The site on this HTH iclR-type domain-containing protein, from bacteria, poses a mixed chemical problem. Its helices and loops place hydroxyl groups and long, positively charged side chains beside exposed leucines and a tyrosine, so a binder must cover nonpolar surface while leaving polar groups with partners. All structures and changes in binding described here come from computation, not experiment.

Target sequence: MPLLDQKKNKSFLLVLNQLKQIDPEFPIQYAICLAEIAECEGCSLTDLSEKTGLALSTVSRIVGALSNYRQKGEAYGLVDMRVSETERRKKELFLTEKGLHTLTKILSSFE

Starting design, a 64-residue minibinder: GRKLSLEERHAIHDFAVDLAEQNPDGFRAMASIILPEAESYRELEINMFEDPDYAYERIEALLQ

The two are predicted to dock like this:
């Protein structure tokens, strides 16, 4: 019976605790979207929908919450949503300074 | 004519998101009234969620 890698398990726990620092009830889908945006800055809501397998309606709600509008509570301010200059009817997604700082702290848990 | 405030746009967005998630057929029916030229469910989604300005103009026109 293989033993769990306790060092990696500790890193996993640290990541989870860092997510709780954003919000005690930070949804896992929000964390997934944040990581996907960080991997591909400049992607659209449609691109994010395809990458995550989430409906565009769901992605729109999540990105609103991660950026500047949340249905319940305060928006997180981790993502910046810009209207594309080349496809003016398309939104492009970037990390804010706060988003980069937050994700850097989360990723430091793997060190 | 009547212009939608930011709060009204947020309320419309929230309603559309909730409807699409809970009742996709209801979303299709409502969005098709706002956007009669859309040719697919995906086009309705894009025009309601990625590029909603035209949808808001259509709603404003319907409120006249």
């Amino acid at each position: 019976m293989p033993l769990l890698d306790q060092k990696k398990n500790k890193s996993f726990l640290l990541v989870l605790n860092q997510l709780k620092q954003i919000d005690p009830e930070f949804p896992i889908q929000y964390a997934i979207c944040l990581a996907e945006i960080a991997e591909c800055e400049g992607c659209s809501l449609t691109d994010l929908s395809e990458k995550t397998g989430l409906a565009l309606s769901t992605v729109s709600r999540i990105v609103g919450a991660l950026s500047n509008y949340r249905q319940k509570g305060e928006a997180y301010g981790l993502v910046d949503m810009r209207v594309s200059e080349t496809e003016r009817r398309k939104k492009e997604l970037f990390l804010t300074e706060k988003g980069l700082h937050t994700l850097t702290k989360i990723l430091s848990s793997f060190e | 004519g009547r212009k939608l405030s930011l709060e009204e746009r947020h309320a419309i967005h929230d309603f559309a998101v909730d409807l699409a998630e809970q009742n996709p057929d209801g979303f299709r029916a409502m969005a098709s009234i706002i956007l009669p030229e859309a040719e697919s469910y995906r086009e309705l989604e894009i025009n309601m969620f990625e590029d909603p300005d035209y949808a808001y103009e259509r709603i404003e026109a319907l409120l006249q």

Binder helix 1 lies against target S60, R61, Y69 and Q71, while helix 3 faces target L45, T46, L56 and R89. Mutations are always in the binder, and each design is compared with the baseline, the best design so far.

Mutating H to E at position 13 and E to N at position 50 is a predicted step backward. In helix 1, residue 13 trades a hydrogen bond to target S60 for one to Y69 and a salt bridge with K91. In helix 3, N50 keeps the glutamate's contacts with target L45 and T46. Binder D14, however, leaves target Y69 and Q71 for R70, and the new pairings apparently do not repay this rearrangement.

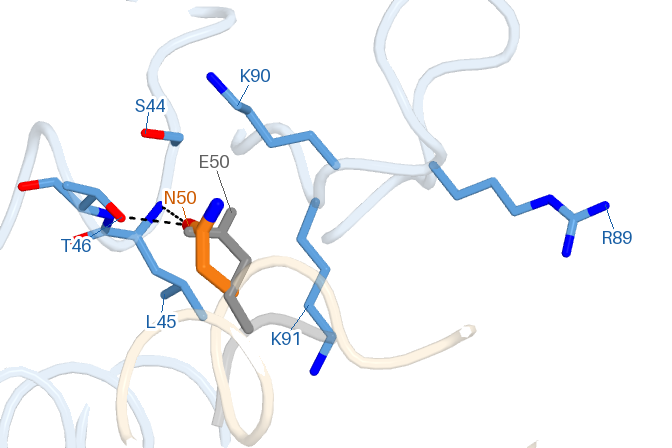
E to N at position 50 near target L45, T46 and K91, with the old side chain gray, the new one orange and target residues blue. Throughout, dashed lines are the polar contacts of just the one model drawn; the description keeps to bonds found in a majority of the models.

The design with H to F at position 10, R to L at position 42 and E to S at position 50 is expected to bind far less tightly. It has no reliable modelled placement. The mutations alter a residue resting on target Y69, remove the charge paired with the target's own E50, and shorten the side chain that reaches target L45 and T46. Their effects cannot be separated.

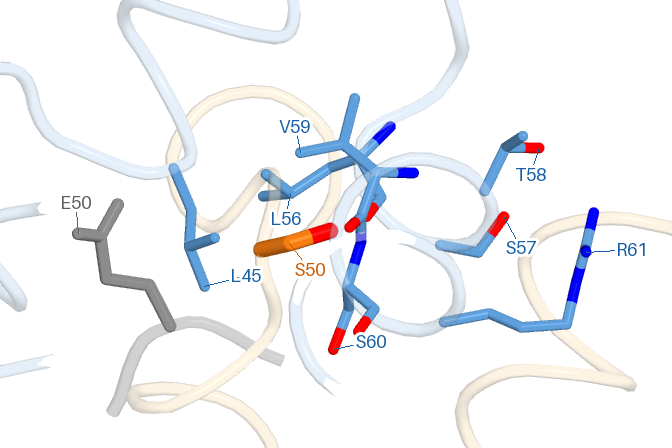
E to S at position 50, overlaid on the earlier pose, with target L45, L56 and S60.

Relative to the baseline, E to M at position 21, E to I at position 45 and E to S at position 50 make the predicted interaction much weaker. The binding geometry is again uncertain. Methionine cannot reproduce binder E21's hydrogen bond to target T58 or its salt bridge with R61, and isoleucine reshapes a contact with target L56.

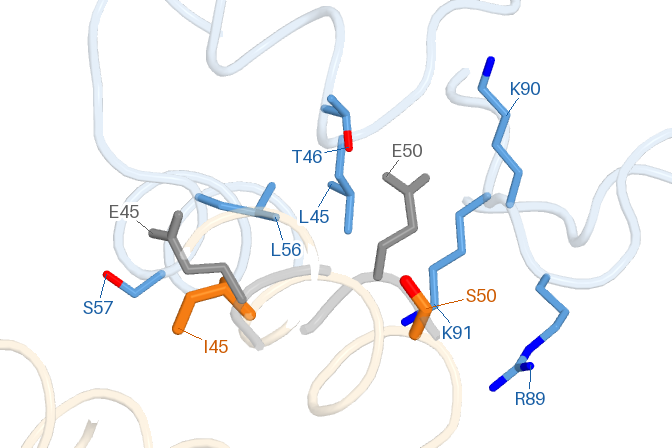
E to S at position 50 and E to I at position 45, overlaid on the earlier pose, with target L45, T46 and L56.

On its own, E to I at position 50 worsens predicted binding. Isoleucine still touches target L45 but cannot hydrogen-bond to the T46 side chain or the backbone of L45 and T46. Binder D18 also loses target Q71, and binder F49 loses L56. Nonpolar contact alone appears insufficient where backbone groups need a partner.

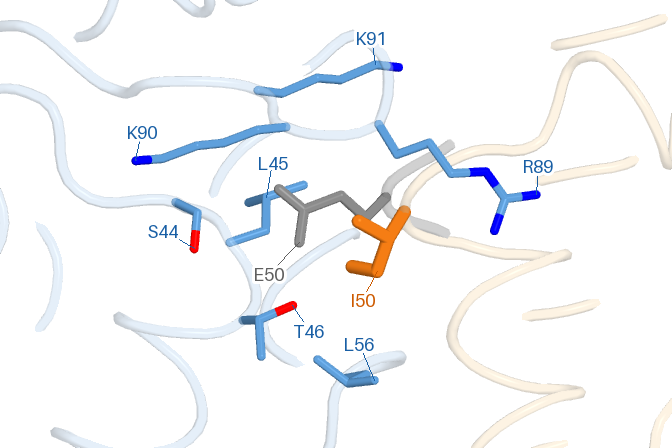
E to I at position 50 beside target L45 and T46.

Combining H to F at position 10, E to L at position 21 and E to F at position 50 is a large computed setback. No dependable arrangement emerges. All three replacements strip polar groups from the interface, plausibly leaving target T46, T58 and R61 without partners.

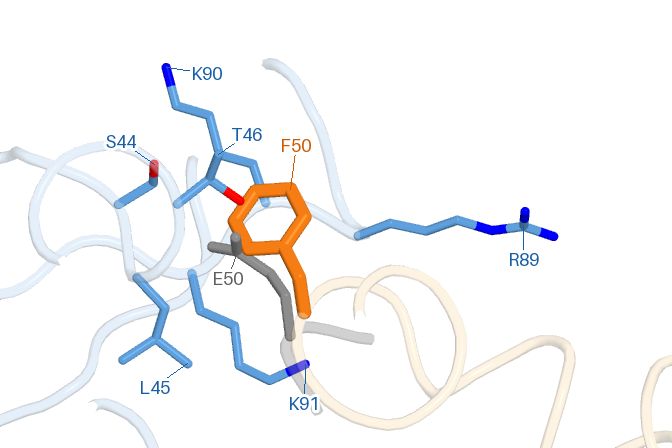
E to F at position 50 with target L45, T46 and K91.

The design with N to G at position 47 is predicted to bind more tightly. At the start of helix 3, asparagine hydrogen-bonds to target R89, whereas glycine makes no lasting target contact. The contacts do not explain the gain, although glycine may permit a more favorable backbone conformation. This design becomes the baseline.

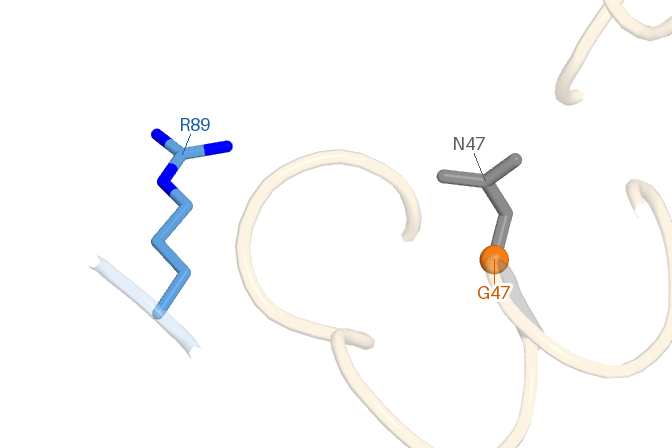
N to G at position 47 near target R89.

Mutating E to K at position 39 leaves the predicted interaction about as strong as before. Neither side chain engages the target from this binder loop, which may explain why charge reversal is tolerated. Binder E50 loses its hydrogen bond to the target L45 backbone without evident cost. The mutation is not retained.

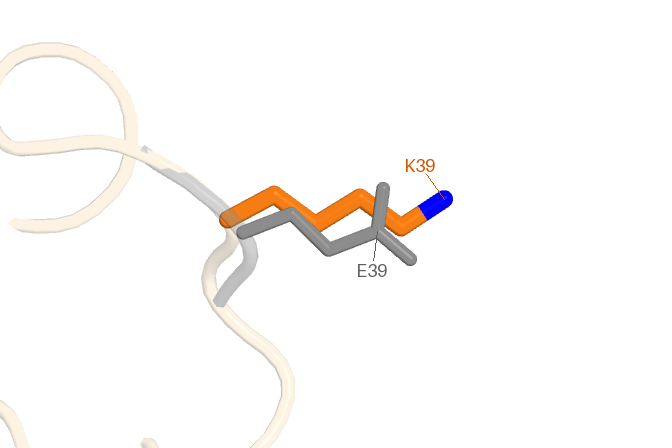
E to K at position 39, with no target residue close enough to draw.

Together, E to Q at position 50, Y to R at position 54 and E to M at position 57 make expected binding much worse. The complex cannot be placed with confidence. In the baseline, binder Y54 only grazes target R89 and E57 has no stable contact. These helix 3 mutations all shift the charge in the positive direction, which may suit target R89, K90 and K91 poorly.

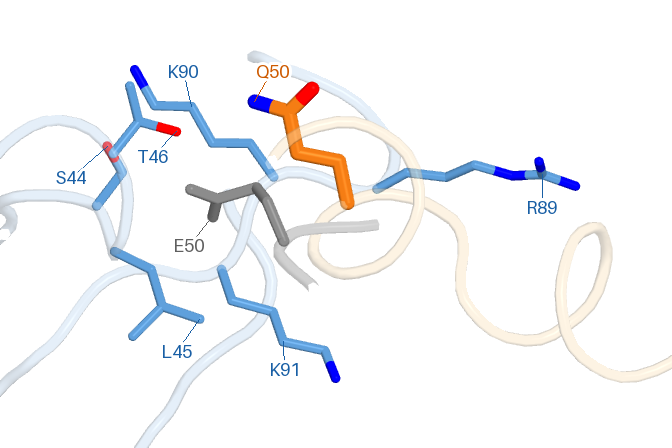
E to Q at position 50, overlaid on the earlier pose, with target L45, T46 and R89.

Changing F to I at position 49 and D to M at position 51 is a major step backward in predicted binding. The new contacts are unresolved. Binder F49 spreads its ring over target L56, S57 and S60, a surface that isoleucine may cover poorly, while methionine removes a negative charge lying against target R89.

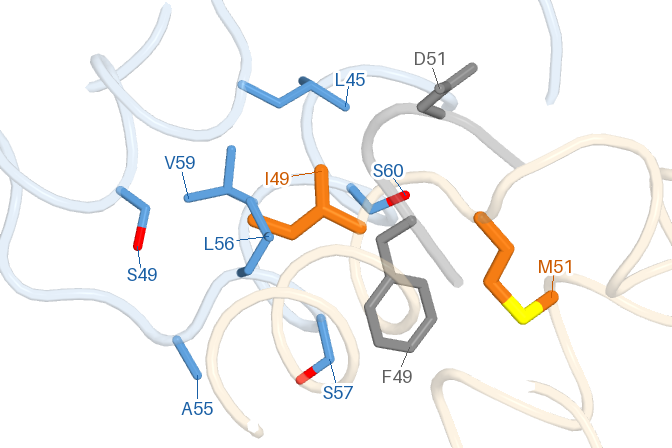
F to I at position 49 and D to M at position 51, overlaid on the earlier pose, with target L56, S57 and S60.

The design with E to A at position 50 and P to A at position 52 is computed to bind far less tightly. Its position on the target is uncertain. Binder P52 only brushes target K91, so the missing glutamate hydrogen bonds are the likelier cause, though a backbone effect from replacing proline remains possible.

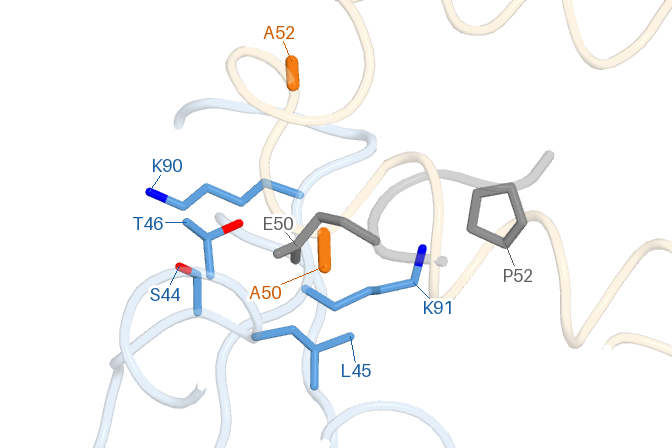
E to A at position 50 and P to A at position 52 near target L45, T46 and K91.

Mutating H to W at position 10 and D to S at position 14 greatly weakens the predicted interaction. Tryptophan still rests on target Y69. Serine keeps the aspartate's hydrogen bonds to target Y69 and Q71 but no longer packs against them. The looser fit, the lost charge or the bulkier ring could each contribute.

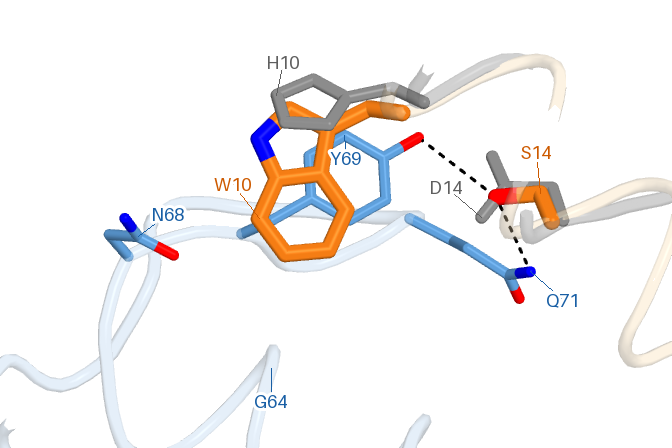
H to W at position 10 and D to S at position 14 beside target Y69 and Q71.

With D to L at position 14 and E to V at position 45, modelled binding is much worse. No trustworthy pose results. Leucine resembles aspartate in shape but cannot hydrogen-bond to target Y69 or Q71, and valine may be too short to replace the glutamate's contact with target L56.

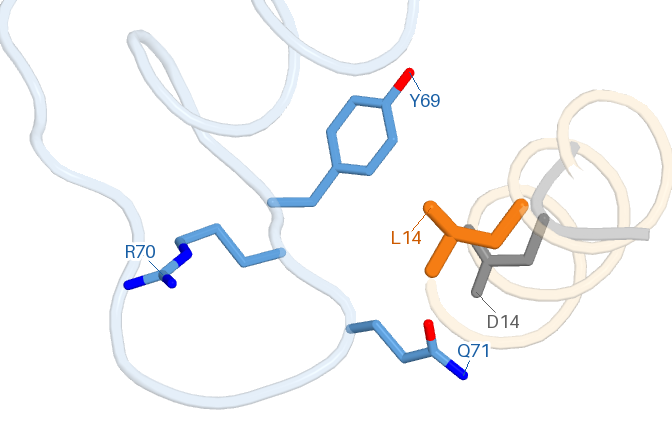
D to L at position 14 with target Y69, R70 and Q71.

Pairing E to K at position 7 with P to R at position 52 is a large predicted improvement. Residue 7, in helix 1, has no persistent target contact before or after. Where proline only skims target K91, arginine reaches S60 and hydrogen-bonds to it. Binder D53 gains a salt bridge with target K91, while binder H13 and E50 settle against target S60 and K90, respectively. These contacts suggest that R52 drives the gain, but neither mutation is tested alone. Both enter the baseline.

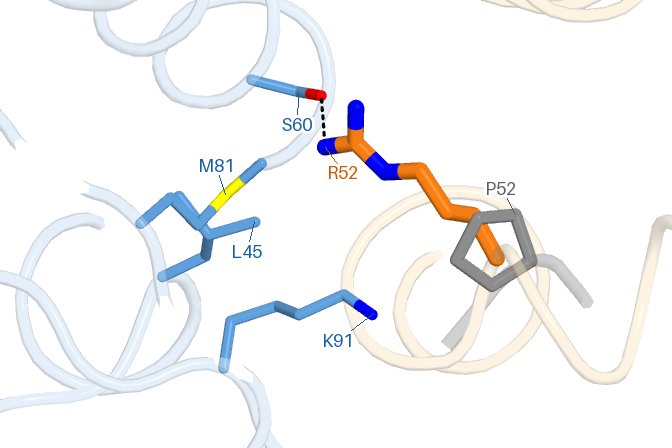
P to R at position 52 among target L45, S60, M81 and K91.

The design with D to I at position 14 and F to M at position 49 is expected to bind far less tightly. Methionine covers the same target residues as phenylalanine, though perhaps less snugly. Isoleucine touches target Y69 but forfeits the hydrogen bond to it and the contact with Q71. Binder D18 turns from target Q71 to R61, and binder E45 loses L56, suggesting that both helices are disturbed.

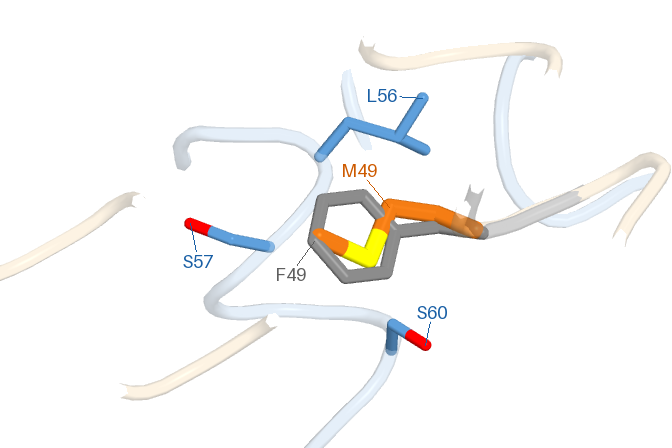
F to M at position 49 against target L56, S57 and S60.

Mutating E to D at position 21, L to F at position 35 and Y to F at position 54 strengthens the predicted interaction. The shorter acid hydrogen-bonds to target S57 instead of T58 and gives up the salt bridge with R61, which is evidently dispensable here. F54 lies against target R89, where tyrosine makes no firm contact; aromatic rings often pair well with arginine. Loop residue 35 stays clear of the target. No single mutation can be credited, and all three are carried forward.

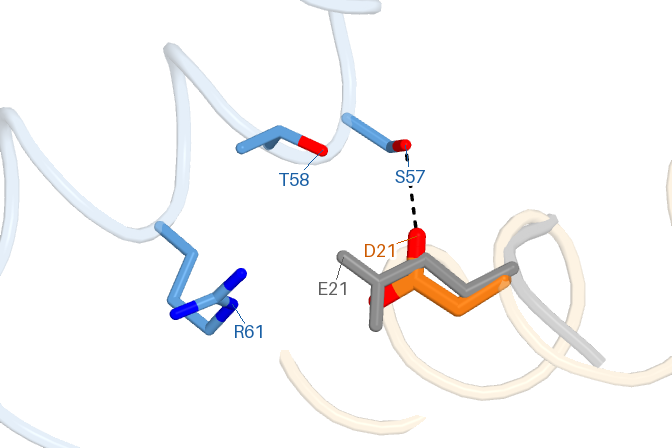
E to D at position 21 near target S57, T58 and R61.

Changing H to R at position 10, D to N at position 21 and R to L at position 52 makes computed binding much worse. R10 gains a hydrogen bond to the target N68 backbone and contact with Q71, but binder D14 again loses Y69 and Q71. N21 loses the hydrogen bond to target S57, and L52 loses the one to S60. These losses probably outweigh the new contacts.

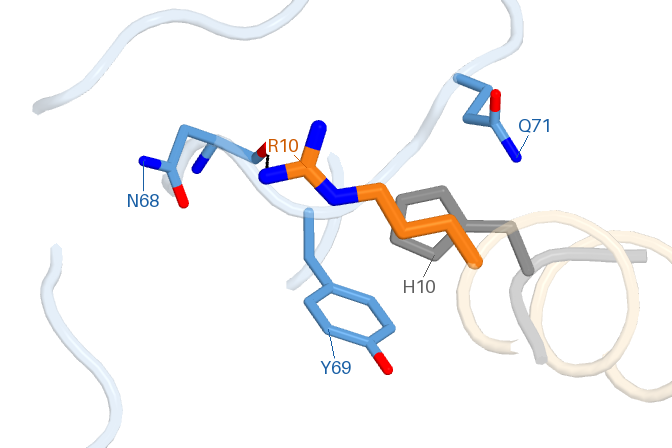
H to R at position 10 beside target N68, Y69 and Q71.

The best design overall carries K7, D21, F35, G47, R52 and F54. It is predicted to bind far better than the starting design, and its interface is modelled with confidence.

Its sequence: GRKLSLKERHAIHDFAVDLADQNPDGFRAMASIIFPEAESYRELEIGMFEDRDFAYERIEALLQ

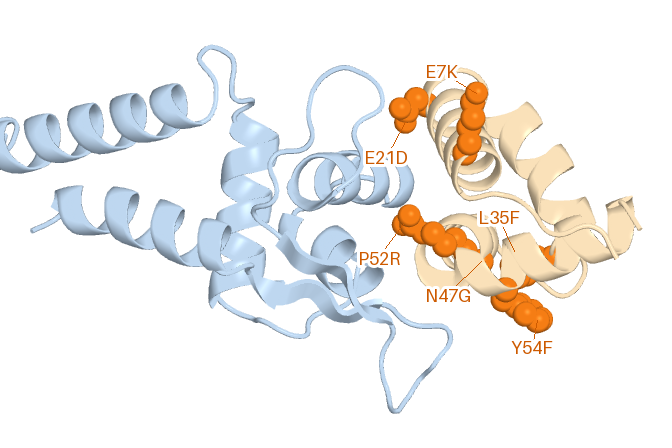
The whole final complex, with the target pale blue, the binder pale orange and side chains that differ from the start as orange spheres.

The predictions favor a binder that combines hydrogen bonding with close packing. The most direct evidence for a specific contact concerns binder position 50, where glutamate engages target T46 and the neighboring backbone. Helix 1 is best served by aspartate at 14 against target Y69 and Q71, histidines at 10 and 13, and aspartate at 21 for S57. In helix 3, the favored pattern is glycine at 47, phenylalanine at 49 over target L56, arginine at 52 reaching S60, and aspartates at 51 and 53 with phenylalanine at 54 facing R89 and K91. Most of these preferences rest on combined mutations and remain inferences. The predictions disfavor nonpolar replacements at positions 14 and 50, and new contacts that come at the cost of binder D14's hold on target Y69 and Q71.